# Editing a minibinder against a cyclophilin TM1367-like domain-containing protein

The target is a cyclophilin TM1367-like domain-containing protein, shown here as what may be a single domain: MKITIAIEDEEFAATFTKEFSPKTVEKIVDSLPIESEVMTWGDEVYFDIPVEMEEENAKETVSKGDLGYWPAGRTLCIFYGKTPLSESEENIIPASAVNIVGRIAEPDRLKRIDPKGGERIRVSEWY

The starting binder has this sequence: NKKLEARRRSLIKKIGNLELYQDMYRAEGDDSARVRYILEVLEESVQEAKTKLAIVEEMLAAQ

Folding the sequences together gives this model.
Amino acid sequence: MKITIAIEDEEFAATFTKEFSPKTVEKIVDSLPIESEVMTWGDEVYFDIPVEMEEENAKETVSKGDLGYWPAGRTLCIFYGKTPLSESEENIIPASAVNIVGRIAEPDRLKRIDPKGGERIRVSEWY
Amino acid sequence: NKKLEARRRSLIKKIGNLELYQDMYRAEGDDSARVRYILEVLEESVQEAKTKLAIVEEMLAAQ
């Protein structure tokens, strides 16, 4: 499913995929559009979403550009580089396992924007 | 100053999330080197966020 992620005035193309976490993806899609506020942890943006879901094939490592859902925090995560636990961009380690739900285009552009926390973020269907 | 209030909210939530991660790992009872390292990194992140929060709160009080 094609979606748009907007951080302030910067829009990113993204996709949800049901490959790993189909039930989590369905709940997120049913909640669109989502508006929230950015938090950061290294080269990770995360934000509260109105979705309650347990672990669903959760992964302890992720790839640059992955979208993940963190069950305990009820947050959607965007990984665009190293977290403080990561030794390289080839092996990105979230703080705990996440349900993989999709990908964002242009993770290097997100890194250049360098969000600081508190930015408005919107997730919506792409049309 | 609305941007400073949003930064403050974001930092408060971030500290809560980081501390939740720490609580979850501590509850596992795993005394491995891996978990100890994770807890150390999380603690550094908590302290960094608290330092930034104090700065933001000082800036808000000055207005």

All structures and binding effects described here are computed predictions, not measurements.

## Along the binder's two helices

How would Tyr21Arg + Tyr37Phe change the interaction with the target? The binder's Tyr21, in its first helix, lies against the target's Trp70, Ala95 and Ser96, while Tyr37, in its second, meets the target's Leu85.

It is predicted to weaken it greatly, and the mutant cannot be placed reliably. A charged arginine may suit the Trp70 surface poorly, but either edit could be responsible.

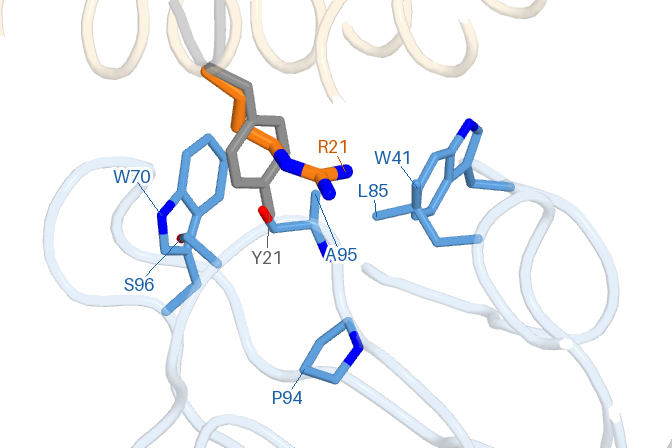
Tyr21Arg laid onto the earlier design's pose near the target's Trp70, Ala95 and Ser96, with the old side chain gray, the new one orange and target residues blue. Each close-up shows one of several predicted models, with close polar atoms joined by dashes; the text follows the consensus of the predictions, so the two can differ.

What is the expected effect of Ser10Asn + Lys14Trp? In the first helix, Ser10 hydrogen-bonds to the target backbone at Val38 and Gly118 and touches Gly117, while Lys14 bonds to the backbone of the target's Thr40.

Binding is expected to diminish sharply, with no trustworthy pose. Both edits add bulk close to the target's backbone, so crowding at either is plausible.

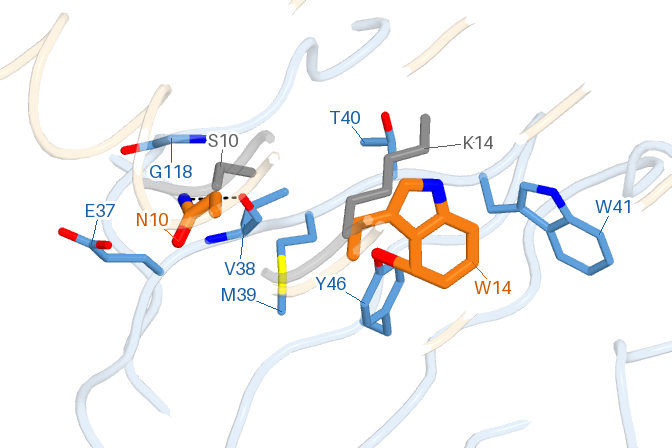
Ser10Asn + Lys14Trp near the target's Val38, Met39, Thr40 and Gly118.

Suppose Leu18Val were introduced where the first helix rests on the target's Trp41. What would happen to binding?

It would probably weaken a great deal. Val18 makes no lasting contact with the target, apparently being too short to reach the indole ring.

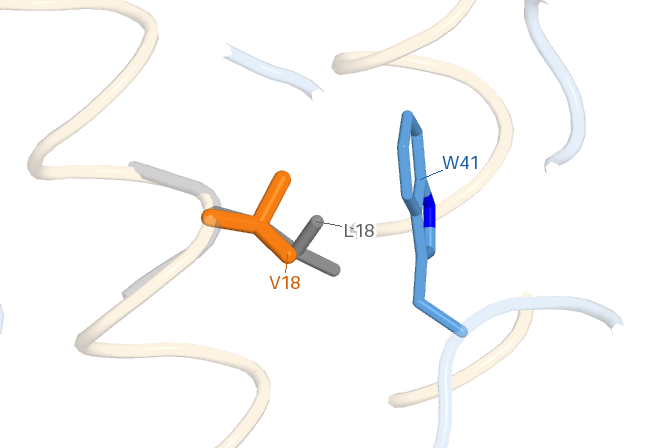
Leu18Val beside the target's Trp41.

How would Lys13Ile + Ser45Ile change the interaction? Lys13, in the first helix, lies along the target's Met39 and forms a salt bridge with Asp48. Ser45, in the second, touches and hydrogen-bonds to the target's Trp41.

The prediction is a much weaker interaction, without a dependable pose. Isoleucine can make neither polar bond and is bulky near the backbone, though the two edits cannot be judged separately.

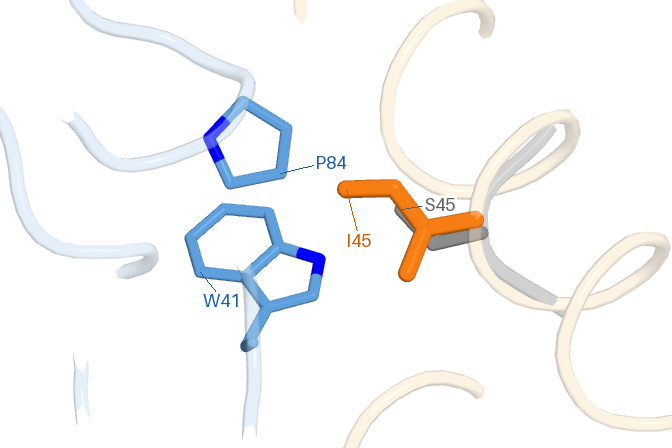
Ser45Ile laid onto the earlier design's pose near the target's Trp41 and Pro84.

## Facing the target's strand from Glu37 to Trp41

What is the expected effect of Lys14Ala, which removes the binder's hydrogen bond to the backbone of the target's Thr40?

It is expected to enhance binding. Ala14 only grazes the target's Met39 and Tyr46, so new contacts hardly explain the gain. Perhaps a small, helix-favoring residue fits this tight spot better than a long, charged one. The edit is carried forward into the best design so far.

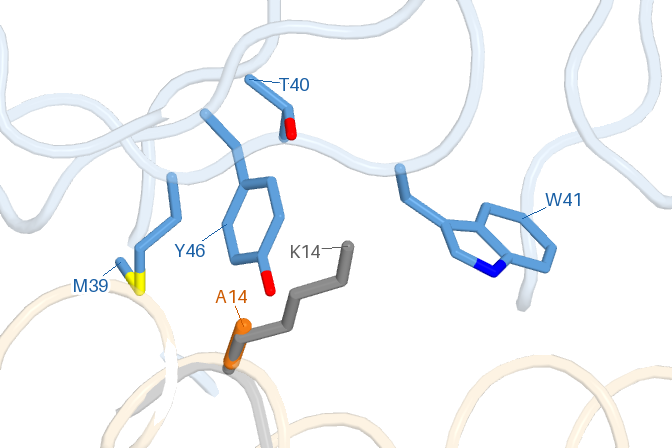
Lys14Ala near the target's Met39, Thr40, Trp41 and Tyr46.

Suppose Lys13Arg replaced the lysine that meets the target's Met39 and Asp48. What would happen?

Predicted binding would change very little. Arg13 preserves both the Met39 contact and the salt bridge, as suits another long, positive side chain. Lysine stays.

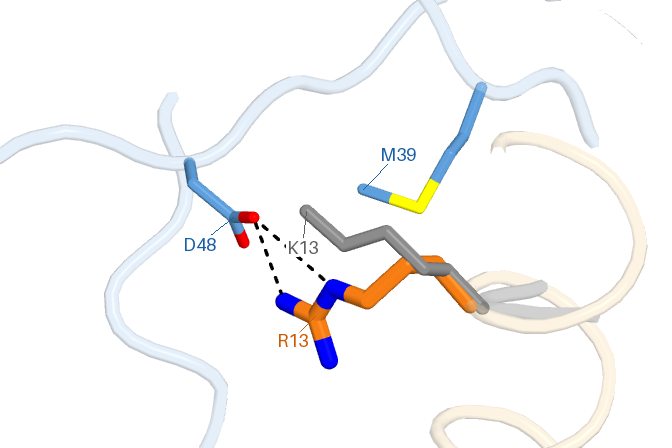
Lys13Arg beside the target's Met39 and Asp48.

How would Arg9Lys change the interaction, given that Arg9 in the first helix forms a salt bridge with the target's Glu37?

It likely wouldn't change the computed binding. Lys9 has no persistent target contact, which suggests the bridge contributes little. The edit is not kept.

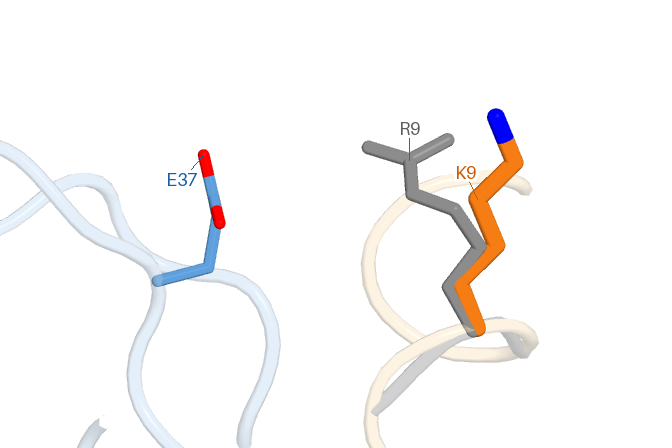
Arg9Lys near the target's Glu37.

What is the expected effect of Lys13Ile + Leu42Thr? Lys13 meets the target's Met39 and Asp48, and Leu42, in the second helix, sits against the target's Trp41.

Binding is expected to drop steeply, and the mutant's placement is uncertain. Threonine would offer Trp41 less hydrophobic surface. Isoleucine at 13 is also suspect, having appeared in an earlier poor pair, but neither edit is isolated.

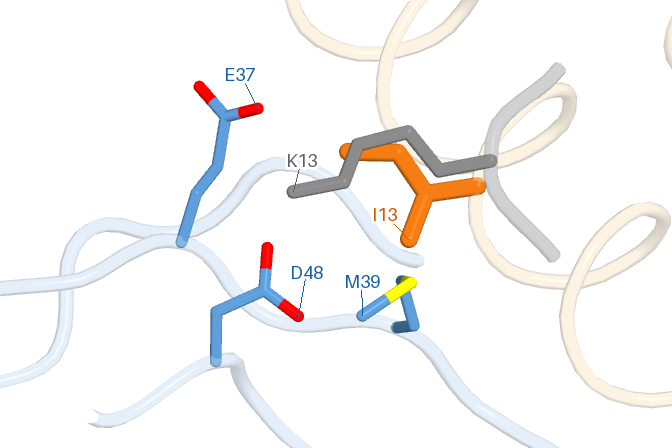
Lys13Ile laid onto the earlier design's pose near the target's Glu37, Met39 and Asp48.

Suppose Leu18Tyr put an aromatic ring in place of the leucine touching the target's Trp41. What would happen to binding?

It is predicted to weaken severely. Tyr18 still meets Trp41 and adds a hydrogen bond to the backbone of the target's Thr40, so the contacts alone do not explain the loss. Taken with the valine result, this suggests a space fitted to leucine's size and shape.

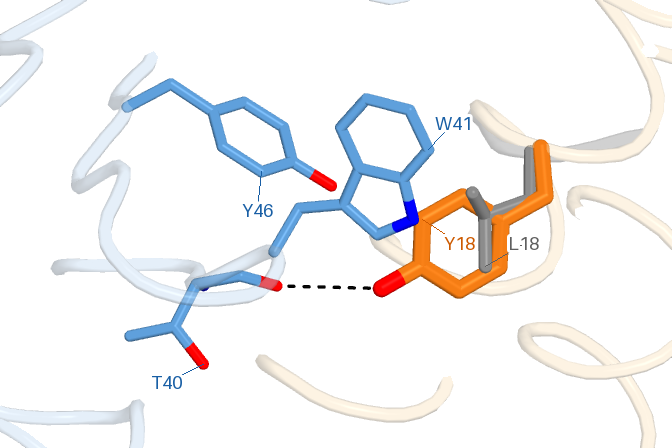
Leu18Tyr near the target's Thr40, Trp41 and Tyr46.

## Around the target's Trp70, Ala72 and Leu85

How would Met24Ile change the interaction where the first helix touches the target's Ala72?

The model suggests it would make little difference. Ile24 merely brushes Ala72, so close contact here seems dispensable. Methionine stays.

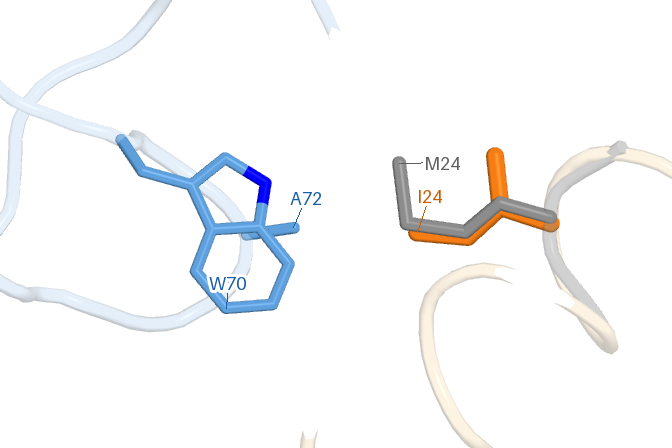
Met24Ile near the target's Trp70 and Ala72.

What is the expected effect of Val41Leu? The binder's Val41, in the second helix, nestles against Pro84 and Leu85 in a target loop.

It is expected to diminish binding greatly. Leu41 retains Leu85 but loses Pro84, and the binder's Tyr37 loses its own contact with Leu85. The longer side chain may push the helix and loop apart.

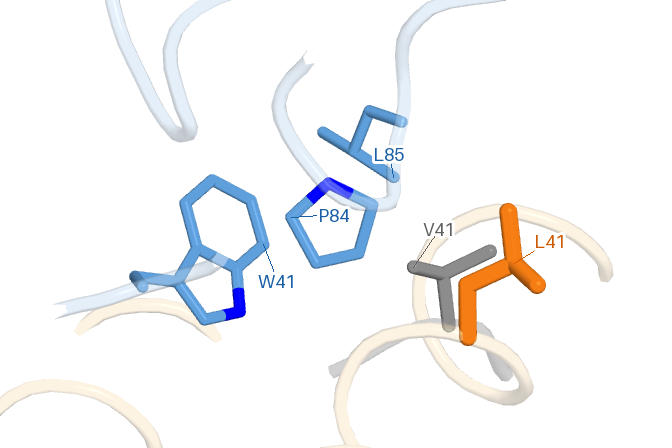
Val41Leu near the target's Trp41, Pro84 and Leu85.

Suppose Asn17Tyr + Tyr21His were introduced into the first helix, where Asn17 touches the target's Tyr46 and Trp70, and Tyr21 its Trp70, Ala95 and Ser96. What would happen?

Predicted binding would improve. Tyr17 keeps the old contacts, reaches the target's Met39, Gly73 and Thr75, and hydrogen-bonds to Asp48 and the Gly73 backbone. His21 keeps its neighbors and adds a hydrogen bond to Ser96. A ring tipped with a hydroxyl seems well suited to the partly aromatic, partly polar hollow facing position 17, although the gain belongs to the pair. Both edits join Ala14 in the best design so far.

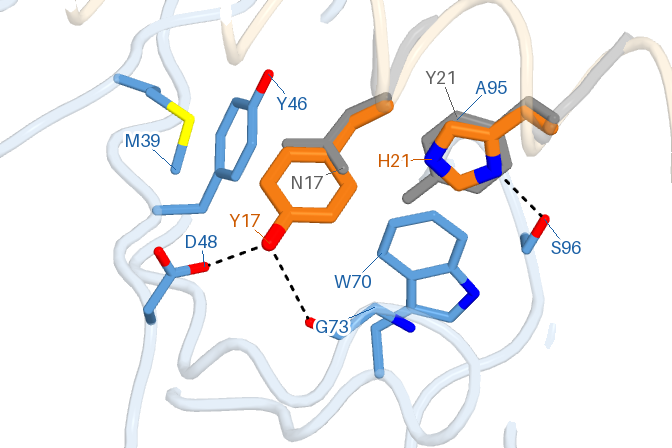
Asn17Tyr + Tyr21His among the target's Tyr46, Asp48, Trp70, Gly73 and Ser96.

## Across the target's Met39, Trp41 and Trp70

How would Lys13Arg + Asp31Asn change the interaction? Lys13 still meets the target's Met39 and Asp48, while Asp31, in the binder's loop, has no regular target partner.

It likely wouldn't alter predicted binding. Arg13 holds the salt bridge but loses Met39, Asn31 stays clear of the target, and the binder's Arg34 gains a salt bridge to the target's Glu60. These shifts may be minor or may cancel out. Neither edit is kept.

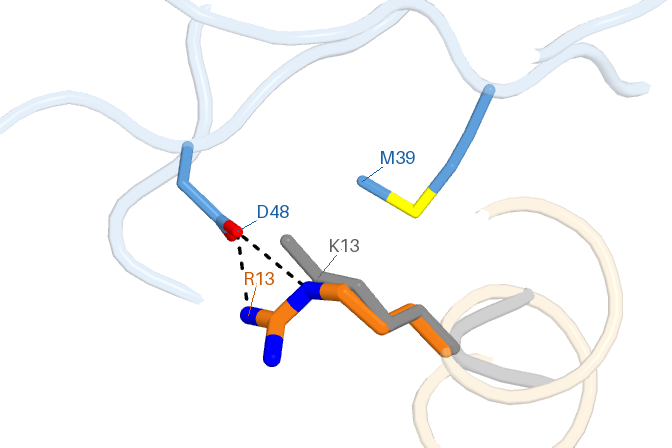
Lys13Arg beside the target's Met39 and Asp48.

What is the expected effect of Met24Arg + Ser45Glu, where Met24 touches the target's Ala72 and Ser45 hydrogen-bonds to its Trp41?

Essentially no effect is expected. Arg24 still reaches Ala72, and Glu45 keeps the hydrogen bond while lying against Trp41 and Pro84. The binder's Ala14 loses a contact with the target's Met39. Both edited sites seem able to hold long, charged side chains, but the pair is not kept.

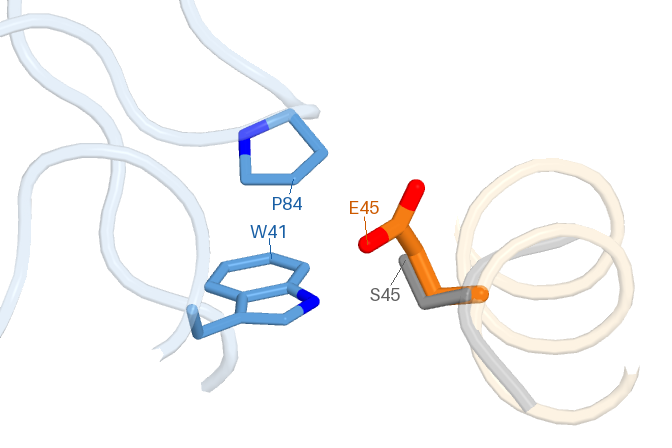
Ser45Glu near the target's Trp41 and Pro84.

Suppose Lys13Met removed the charge from the side chain meeting the target's Met39 and Asp48. What would happen?

Probably little would change in the computed binding. Met13 stays against Met39 without the salt bridge, so charge appears optional in this design. A long, flexible chain may matter more, which would also fit the poor isoleucine pairs. Lysine stays.

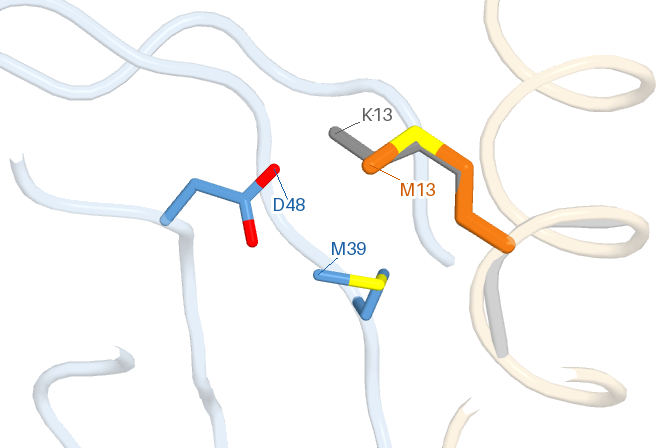
Lys13Met beside the target's Met39 and Asp48.

How would Ala14Tyr change the interaction, now that Ala14 rests against the target's Met39?

It is predicted to weaken it drastically. Tyr14 touches the target's Met39, Trp41 and Tyr46, and the binder's Arg34 pairs with the target's Glu60. However, the binder's Ala6 loses the target's Gly118, and Ser10 loses both its Val38 hydrogen bond and its Gly117 contact. The ring probably wedges the start of the helix away from the target.

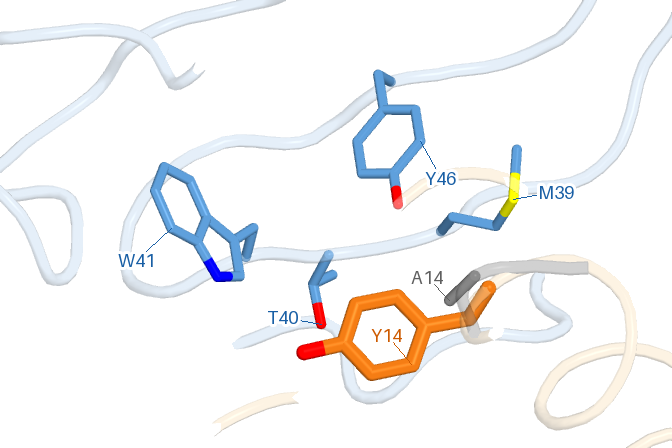
Ala14Tyr near the target's Met39, Thr40, Trp41 and Tyr46.

What is the expected effect of His21Thr? His21 touches the target's Trp70, Ala95 and Ser96 and hydrogen-bonds to the last.

Binding is expected to stay about the same, although Thr21 touches only Ala95. This hints that Tyr17 supplied much of the earlier gain, but that edit was never tried alone. Histidine stays.

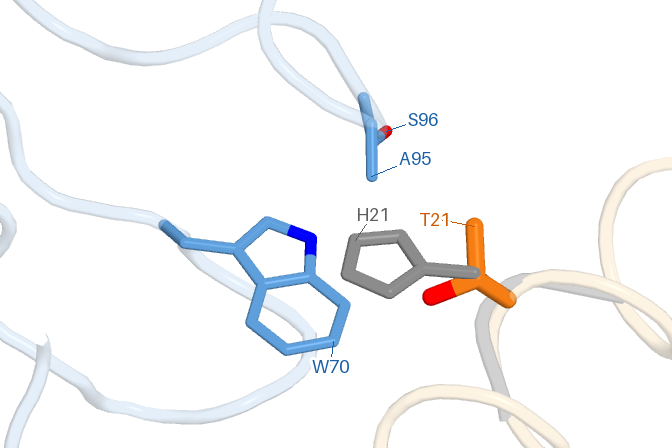
His21Thr near the target's Trp70, Ala95 and Ser96.

## What this target wants from a binder

The best design overall carries Lys14Ala + Asn17Tyr + Tyr21His. It is predicted to bind far better than the start, with a confidently modelled interface: NKKLEARRRSLIKAIGYLELHQDMYRAEGDDSARVRYILEVLEESVQEAKTKLAIVEEMLAAQ

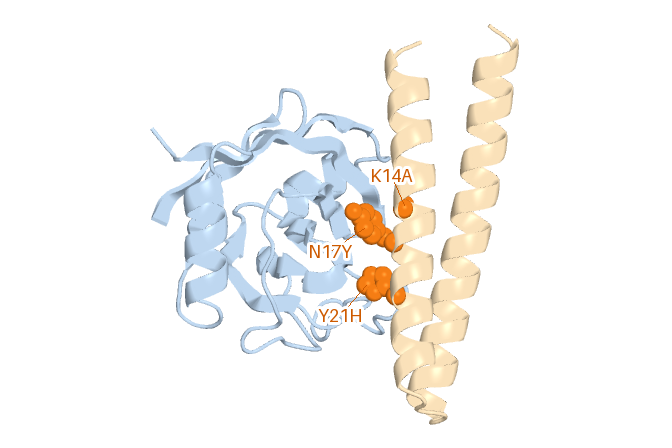
The whole final complex, with the target pale blue, the binder pale orange and side chains that differ from the start as orange spheres.

The predictions favor a close fit along the binder's first helix: alanine at 14, leucine at 18 against the target's Trp41, and tyrosine at 17 reaching its Tyr46, Asp48 and Trp70, tried with histidine at 21. Ser10, bonded to the target's backbone, looks worth keeping. In the second helix, they favor valine at 41 against the target's Pro84 and Leu85, with Leu42 and a hydrogen-bonding residue at 45 beside Trp41, though the evidence for 10, 42 and 45 comes only from paired edits.

Binder position 13 accepts lysine, arginine or methionine, and positions 9 and 24 tolerate the changes tried, as does 21 with threonine once Tyr17 is present. The predictions disfavor large rings at 14, valine or tyrosine at 18 and leucine at 41, and cast doubt on isoleucine at 13 and arginine at 21. Fit appears to matter more than the individual salt bridges, and added contacts are a poor trade when they displace the neighboring ones.